User: How can a nanobody grip a helical surface where leucine, tryptophan and small alanines lie among charged arginines? The target is a Streptomyces peptidoglycan-binding domain-containing protein.

Target: TPTPTPPAADPDGPGTLREGATGPEVTELQERLLRIPDVYRDGSTSGRYDPALTAAVARFQLWYGIRGDETGVYGNDTRLALESRTAPVVD

Starting nanobody: DVQLQESGGGLVQAGGSLRLSCAASGSIADFEITGWWRQAPGKEREFVARIMRDGGTLLADSVKGRFTISIDSAENTLALQMNRLKPEDTAVYYCFALDDRLYWGQGTQVTVSS

In silico complex, binder last:
Amino acid sequence: TPTPTPPAADPDGPGTLREGATGPEVTELQERLLRIPDVYRDGSTSGRYDPALTAAVARFQLWYGIRGDETGVYGNDTRLALESRTAPVVD
Amino acid sequence: DVQLQESGGGLVQAGGSLRLSCAASGSIADFEITGWWRQAPGKEREFVARIMRDGGTLLADSVKGRFTISIDSAENTLALQMNRLKPEDTAVYYCFALDDRLYWGQGTQVTVSS
Repeated sequence: TPTPTPPAADPDGPGTLREGATGPEVTELQERLLRIPDVYRDGSTSGRYDPALTAAVARFQLWYGIRGDETGVYGNDTRLALESRTAPVVD
Repeated sequence: DVQLQESGGGLVQAGGSLRLSCAASGSIADFEITGWWRQAPGKEREFVARIMRDGGTLLADSVKGRFTISIDSAENTLALQMNRLKPEDTAVYYCFALDDRLYWGQGTQVTVSS
């Protein structure tokens, strides 16, 4: 890939999501992004981290100046920022 | 299929200037957000700057006041003007472009000698 990943003891860390991930954590991410204006266009709650979700996460990061995670990767810094801007996902 | 190509890298003395360019196979101005990341050998990648279609810019604190990001409509390129370069600016610089997808270039080496 053109974007190198830094070396780490746990390269993805607990709770990091990236393109190819599936499951209820991805659905929660999608639901939260749908609450942010104009970030997840034509978004879905499919539970699949597809290229459209990668673009949405990148857009969120770049608009809000989140720099601690790789662009397009939902890591701890991005999660904290998104959760602080959205209510807990209850249904 | 979008392809991004960086140019303008090279070797420069500390205090000098370089101008990086990033060309897209389509129109660079059609992207919502374009920008630059960098990675020094053995270090984590680092955000450098991004520019939005409406002209809004964001630069990393480490380069603020020294680097300027712009879209050159006449050349159809994203540009990064790097002034007062320091040895710690030595890195491979990658451009990126975002619309419905996130695209990356292959990188261009910038080396700043002390």

Expert: It has to cover the nonpolar groups while accommodating the charges beside them. At the start, binder I33, M52, F96 and L98 cover a patch formed by target A55, A58, R59, L62 and W63, while binder E32 pairs with target R41 and R59. Numbering runs sequentially along each chain, without an antibody scheme. Every structure and binding outcome here is a computed estimate, not a measurement.

User: What verdict would you give the nanobody mutant E32K with D100E?

Expert: Unfavourable; predicted binding goes down. In CDR1, E32 forms salt bridges with target R41 and R59, whereas D100 in CDR3 only grazes the target. The mutant has no reliable pose. Lysine may be repelled by those arginines, though its effect is not isolated.

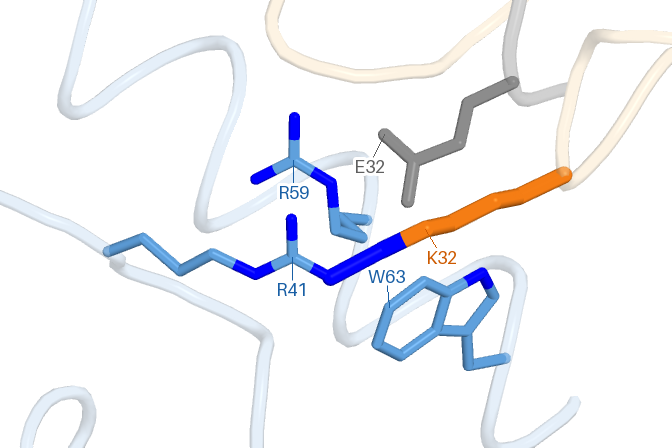
E32K beside target R41, R59 and W63, with the old side chain gray, the new one orange and target residues blue. These views use one predicted model apiece and draw its polar contacts as dashes; a bond that most other predictions lack is treated as absent in the text.

User: Tell me whether E32D with I33L binds better or worse than the running best.

Expert: Worse, by prediction. Both CDR1 mutations preserve chemical character, yet no dependable complex emerges. Aspartate may be too short for the same salt bridges, or leucine may fit target L62 and W63 less well than isoleucine.

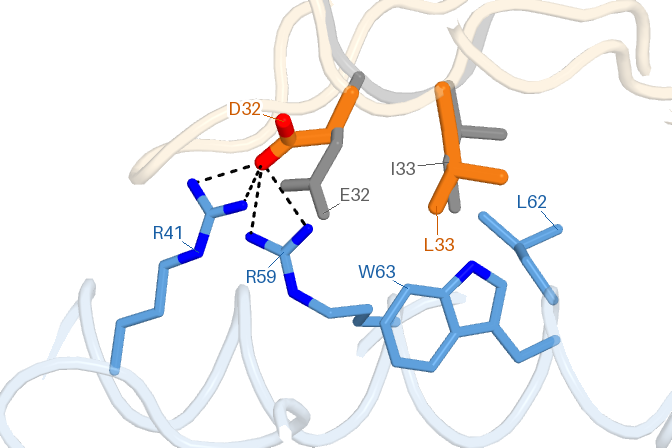
E32D and I33L near target R41, R59, L62 and W63.

User: Does the D30S, R50Y, M52Q mutant bind less well than the running best?

Expert: No, it is predicted to bind far better, and becomes the running best. In CDR2, Y50 keeps arginine's packing and hydrogen bond to the backbone of target L62. Q52 donates or accepts a hydrogen bond at target W63, where methionine only packed. Position 30 in CDR1 makes no lasting contact either way, and framework R45 loses its salt bridge to target E70. The new hydrogen bond and the removal of charge beside a leucine plausibly help, but the mutations share the credit.

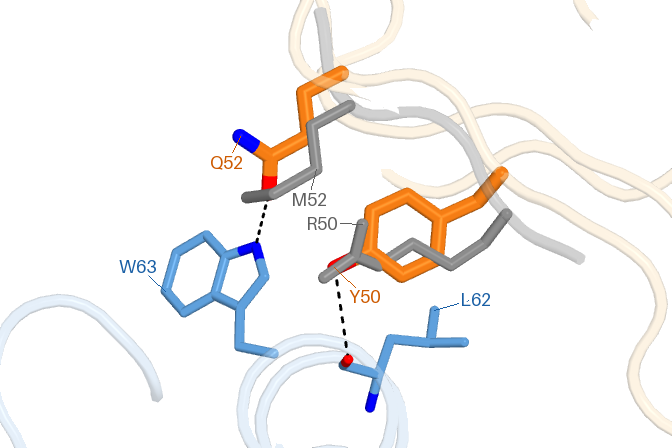
R50Y and M52Q with target L62 and W63.

User: Give me a call on I33V, L58Y and L102E: keep, cut, or indifferent?

Expert: Cut; modelled binding worsens sharply. Beforehand, I33 rests on target L62 and W63, L58 in CDR2 brushes target R67, and L102 in CDR3 lies against target T54 and T71. The new contacts are uncertain, but trimming one packing side chain and charging another could both be costly.

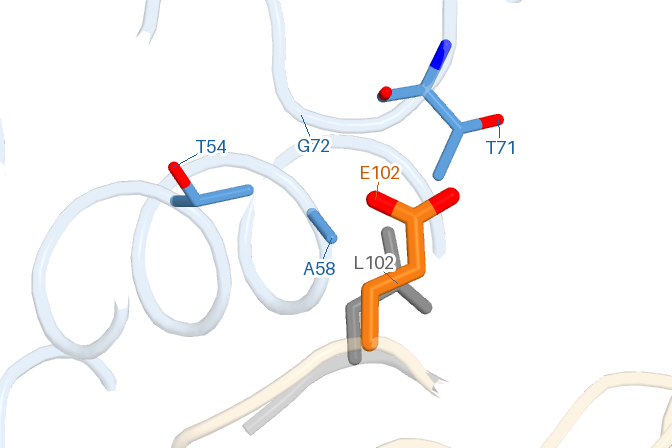
L102E, overlaid on the earlier pose, near target T54, A58 and T71.

User: True or false: Y50D with R101W strengthens binding.

Expert: False; predicted binding gets much weaker, with no trustworthy pose. Aspartate replaces the ring covering target L62 with a short, charged group, probably a poor partner for leucine. R101 in CDR3 only skims target P51 and A55, so tryptophan's part is unclear.

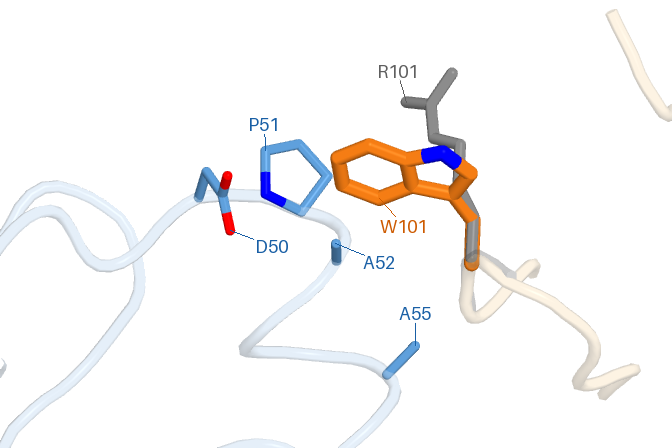
R101W, overlaid on the earlier pose, near target P51, A52 and A55.

User: What is your verdict on L98I with D100N?

Expert: Favourable; computed binding goes up, and both CDR3 mutations carry forward. L98 touches target A55, A58 and R59, while I98 settles on A58 alone. N100, like the aspartate, barely reaches target P51, A52 and A55, and it no longer grazes R59. These contacts do not explain the gain.

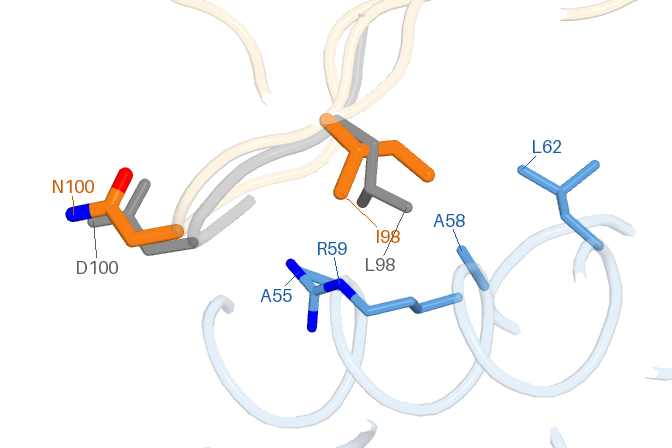
L98I and D100N, with the old binder overlaid on the new pose, near target A55, A58 and R59.

User: Does E32P with I33V leave binding better or worse?

Expert: Much worse, in the prediction, and no clear pose remains. Proline removes the carboxylate that pairs with target R41 and R59 and may reshape CDR1. Valine offers less surface to target L62 and W63.

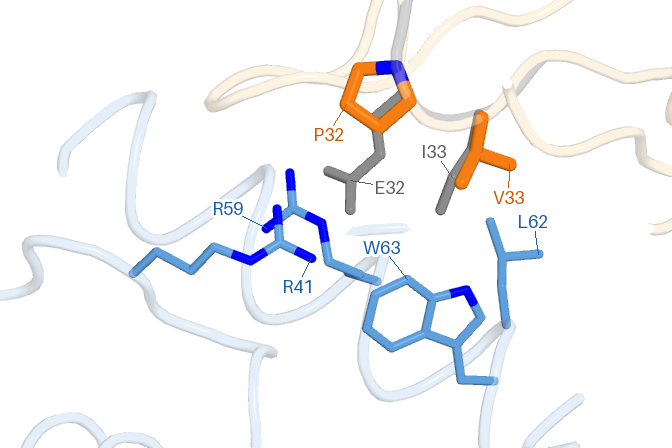
E32P and I33V, overlaid on the earlier pose, near target R41, R59, L62 and W63.

User: Does the I33D, I98H, L102S mutant bind less well?

Expert: Yes, it is expected to bind far less well. I33 covers target L62 and W63, I98 meets target A58, and L102 meets target T54, A58 and T71. The mutant cannot be placed reliably, but making all these side chains polar probably sacrifices nonpolar packing.

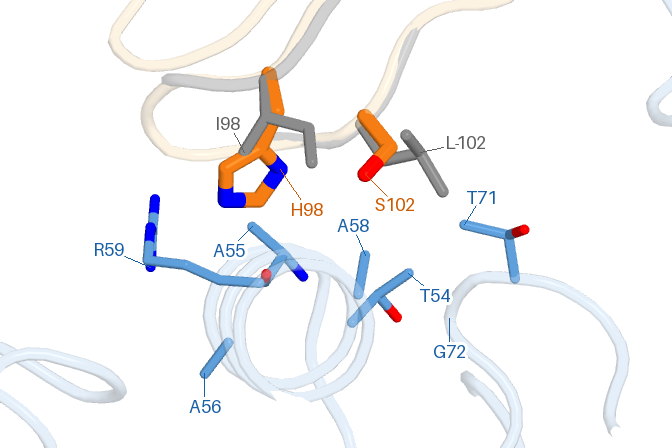
L102S and I98H, overlaid on the earlier pose, near target T54, A58 and T71.

User: Keep, cut, or indifferent on I33P with L58V?

Expert: Keep; predicted binding improves, giving a new running best. Position 33 shifts from target L62 and W63 to R59 and W63, and binder V58 gives up a faint contact with target R67. Framework W37 now reaches target L62, and I98 reaches target A55. E32 trades its salt bridge and packing with target R59 for a backbone hydrogen bond. Proline may steady CDR1 in a useful shape, although L58V could contribute.

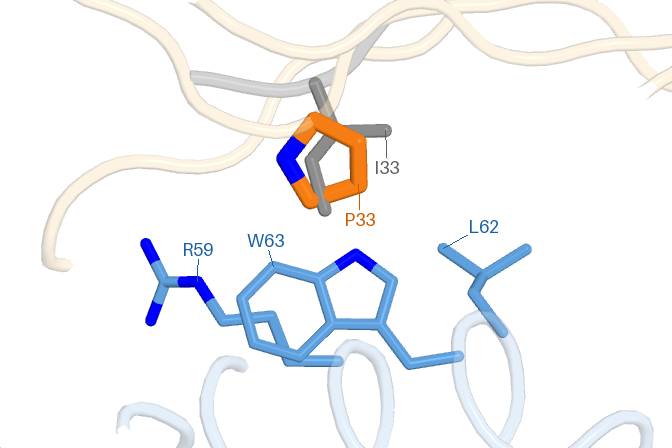
I33P with target R59, L62 and W63.

User: True or false: Q52L with R101V strengthens binding.

Expert: False; modelled binding is far weaker. Q52 packs against target W63 and hydrogen-bonds to it, whereas L52 hardly touches it. V101 preserves arginine's contact with target P51. Binder I98 gains a backbone hydrogen bond to target R59, but W37 leaves target L62. Losing glutamine's amide is a plausible cause, though it is not isolated.

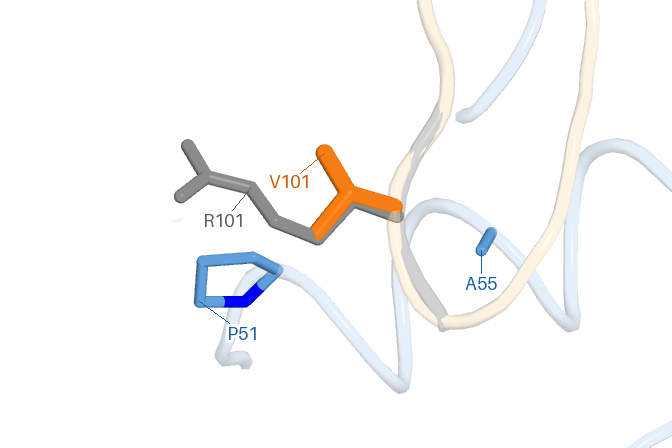
R101V with target P51 and A55.

User: What verdict would you give Q52H, F96W and I98G?

Expert: Strongly unfavourable; predicted binding drops, and the pose is unresolved. Glycine removes the side chain covering target A55, A58 and R59. Tryptophan may crowd the spot where F96 in CDR3 meets target L62, and histidine may miss glutamine's hydrogen bond to target W63.

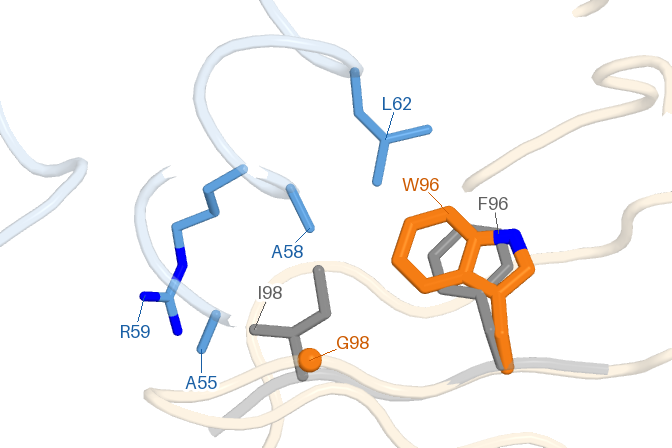
I98G and F96W, overlaid on the earlier pose, near target A55, A58, R59 and L62.

User: Tell me whether E32D with Y50R binds better or worse.

Expert: Far worse, as computed, without a credible pose. E32 lies against target W63 and makes a backbone hydrogen bond to R59, while Y50 covers target L62 and W63. Arginine fits at position 50 in the starting design, but here it may replace the ring poorly, and the shorter aspartate may add to the loss.

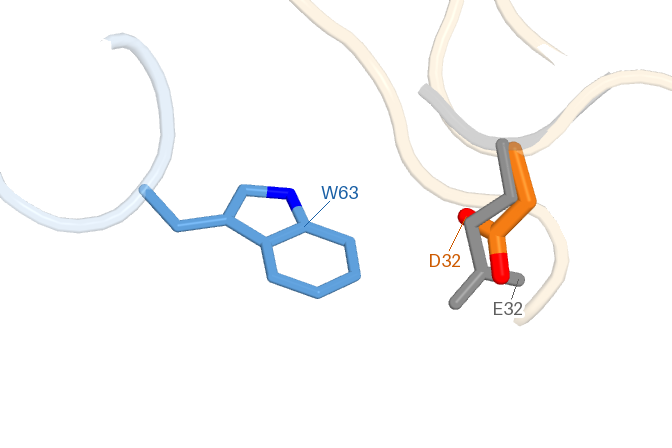
E32D, overlaid on the earlier pose, beside target W63.

User: Does the Y50F, F96S, I98V mutant bind less well?

Expert: Yes, much less well by prediction. F50 holds target L62 but loses W63, S96 gives up phenylalanine's contact with L62, and V98 retains target A55 but loses A58 and R59. Every side chain shrinks, which suggests that the patch is too thinly covered.

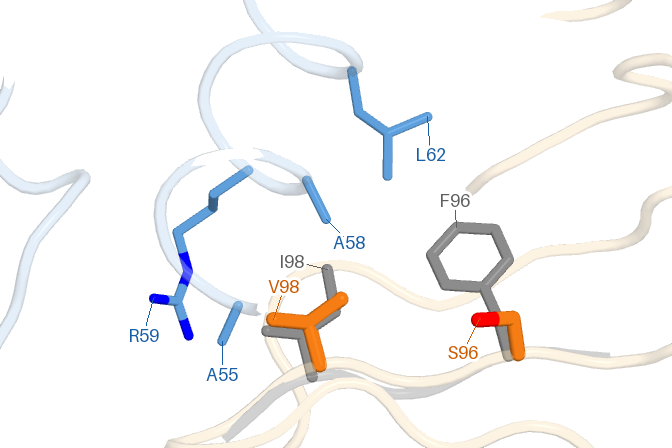
I98V and F96S with target A55, A58, R59 and L62.

User: Give me a call on F96K, I98Y and N100T.

Expert: Cut; expected binding falls steeply, and the new contacts cannot be assigned. Lysine brings charge to where F96 meets target L62, and tyrosine may be too large for the space I98 fills over target A55 and A58. N100 makes only glancing contacts, so threonine's role is unclear.

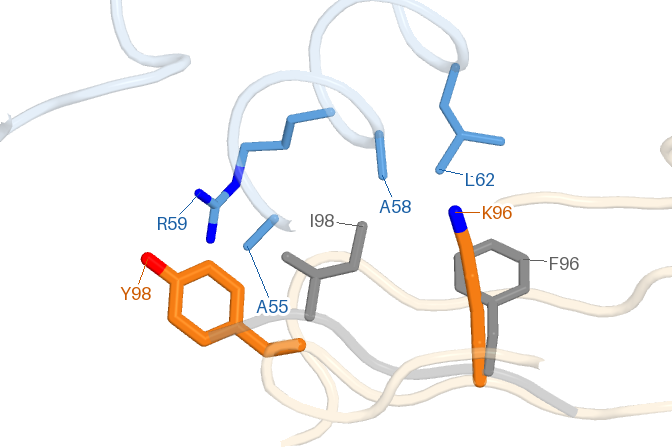
I98Y and F96K, overlaid on the earlier pose, near target A55, A58, R59 and L62.

User: True or false: P33M, Q52W and R101L strengthen binding.

Expert: False; predicted binding is much weaker, with no settled pose. The mutations replace the proline against target R59 and W63, the amide bonded to W63, and the arginine against target P51. A looser CDR1 next to a bulky tryptophan may spoil the fit.

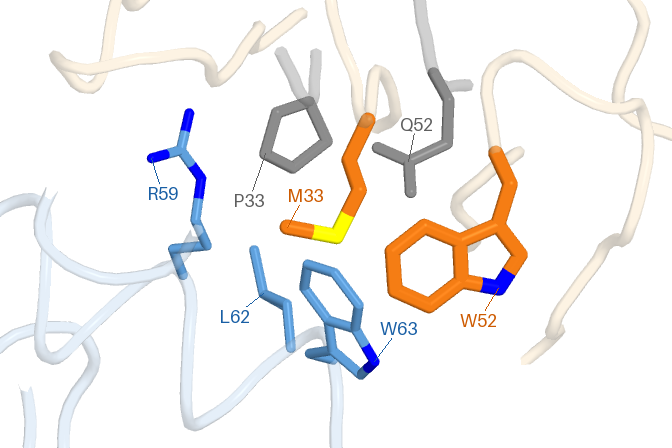
P33M and Q52W near target R59, L62 and W63.

User: What is the verdict on E32D with Q52W?

Expert: Unfavourable; computed binding goes far down. W52 spreads over target R59, L62 and W63 but lacks glutamine's hydrogen bond. D32 leaves target W63 and forms a salt bridge with target R41, close to the like charge of target D38. Binder Y50 gains a hydrogen bond to the L62 backbone, yet P33 loses R59 and W63, and W37 loses L62. The new contacts seem to displace more useful ones.

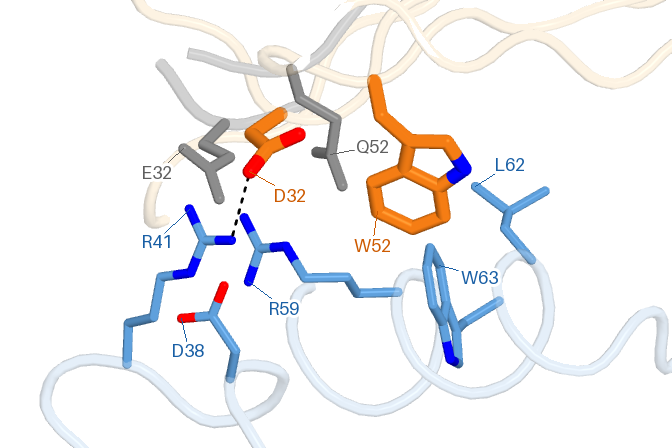
E32D and Q52W with target D38, R41, R59, L62 and W63.

User: Do E32R, I98V and D99E leave binding better or worse?

Expert: Far worse, in the model. R32 loses target W63 and V98 loses target A58, while E99 in CDR3 adds a salt bridge to target R41. Positions 32 and 99 keep their backbone hydrogen bonds to target R59. Around target L62, binder P33 gains packing and Y50 a hydrogen bond, but framework W37 and F47 let go. At target W63, binder R53 gains contact as Y50 loses it. The added salt bridge apparently cannot offset the disturbed packing.

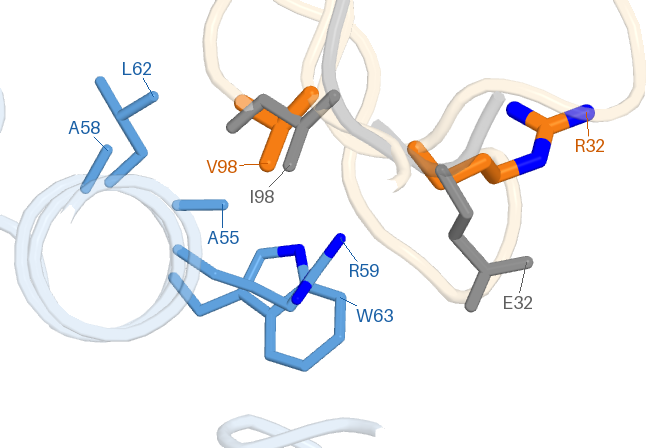
I98V and E32R with target A55, A58, R59, L62 and W63.

User: Does the P33W, Q52Y, R101V mutant bind less well?

Expert: Yes, predicted binding is far poorer, and no convincing complex forms. P33 and Q52 both sit against target W63, so large aromatic replacements may compete for room. Valine's effect beside target P51 cannot be separated from theirs.

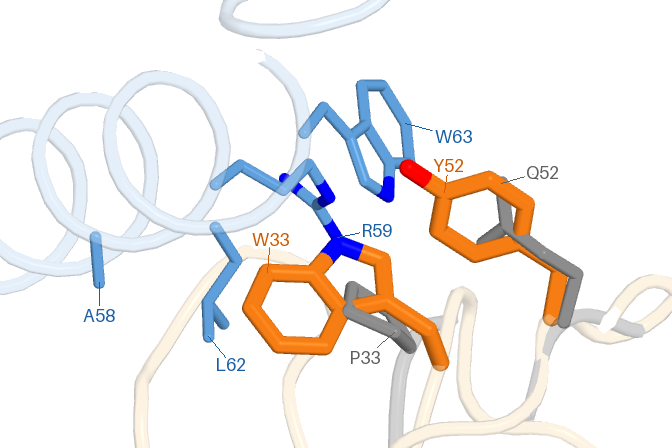
P33W and Q52Y, overlaid on the earlier pose, near target R59, L62 and W63.

User: Which design comes out best overall?

Expert: The one carrying D30S, I33P, R50Y, M52Q, L58V, L98I and D100N. It is predicted to bind far better than the start, with a confidently modelled interface.

Final nanobody: DVQLQESGGGLVQAGGSLRLSCAASGSIASFEPTGWWRQAPGKEREFVAYIQRDGGTVLADSVKGRFTISIDSAENTLALQMNRLKPEDTAVYYCFAIDNRLYWGQGTQVTVSS

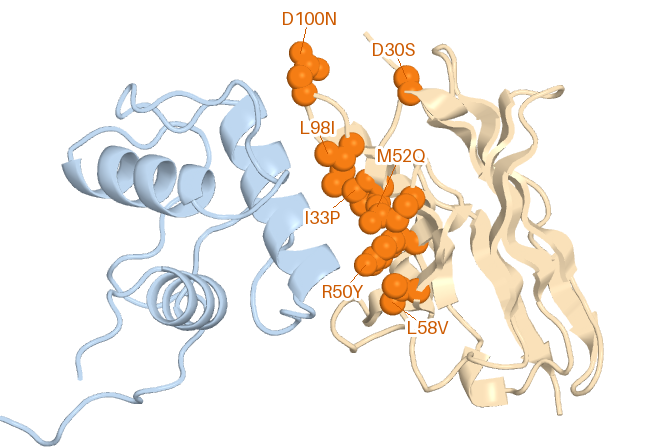
The whole final complex, with the target pale blue, the binder pale orange and side chains that differ from the start as orange spheres.

User: What does this target want from a binder?

Expert: The predictions favor close, mostly uncharged cover of target L62 and W63. Binder Y50 and F96, supported by framework W37 and F47, surround L62 with aromatic rings. W63 meets Y50, the compact P33, E32 and the hydrogen-bonding Q52. A medium-sized, branched I98 suits target A55 and A58, while E32 and D99 make backbone hydrogen bonds to target R59. At the edge, binder R101, L102 and W104 rest on target P51, T54 and T71, respectively.

The predictions disfavor mutants that put charge at binder positions 33, 50, 96 or 102, large rings at 33 or 52, or a smaller or aromatic side chain at 98, as well as all those replacing E32. Because the mutations come in groups, these preferences are inferences. They point toward preserving the fit around L62 and W63 ahead of adding bulk or salt bridges.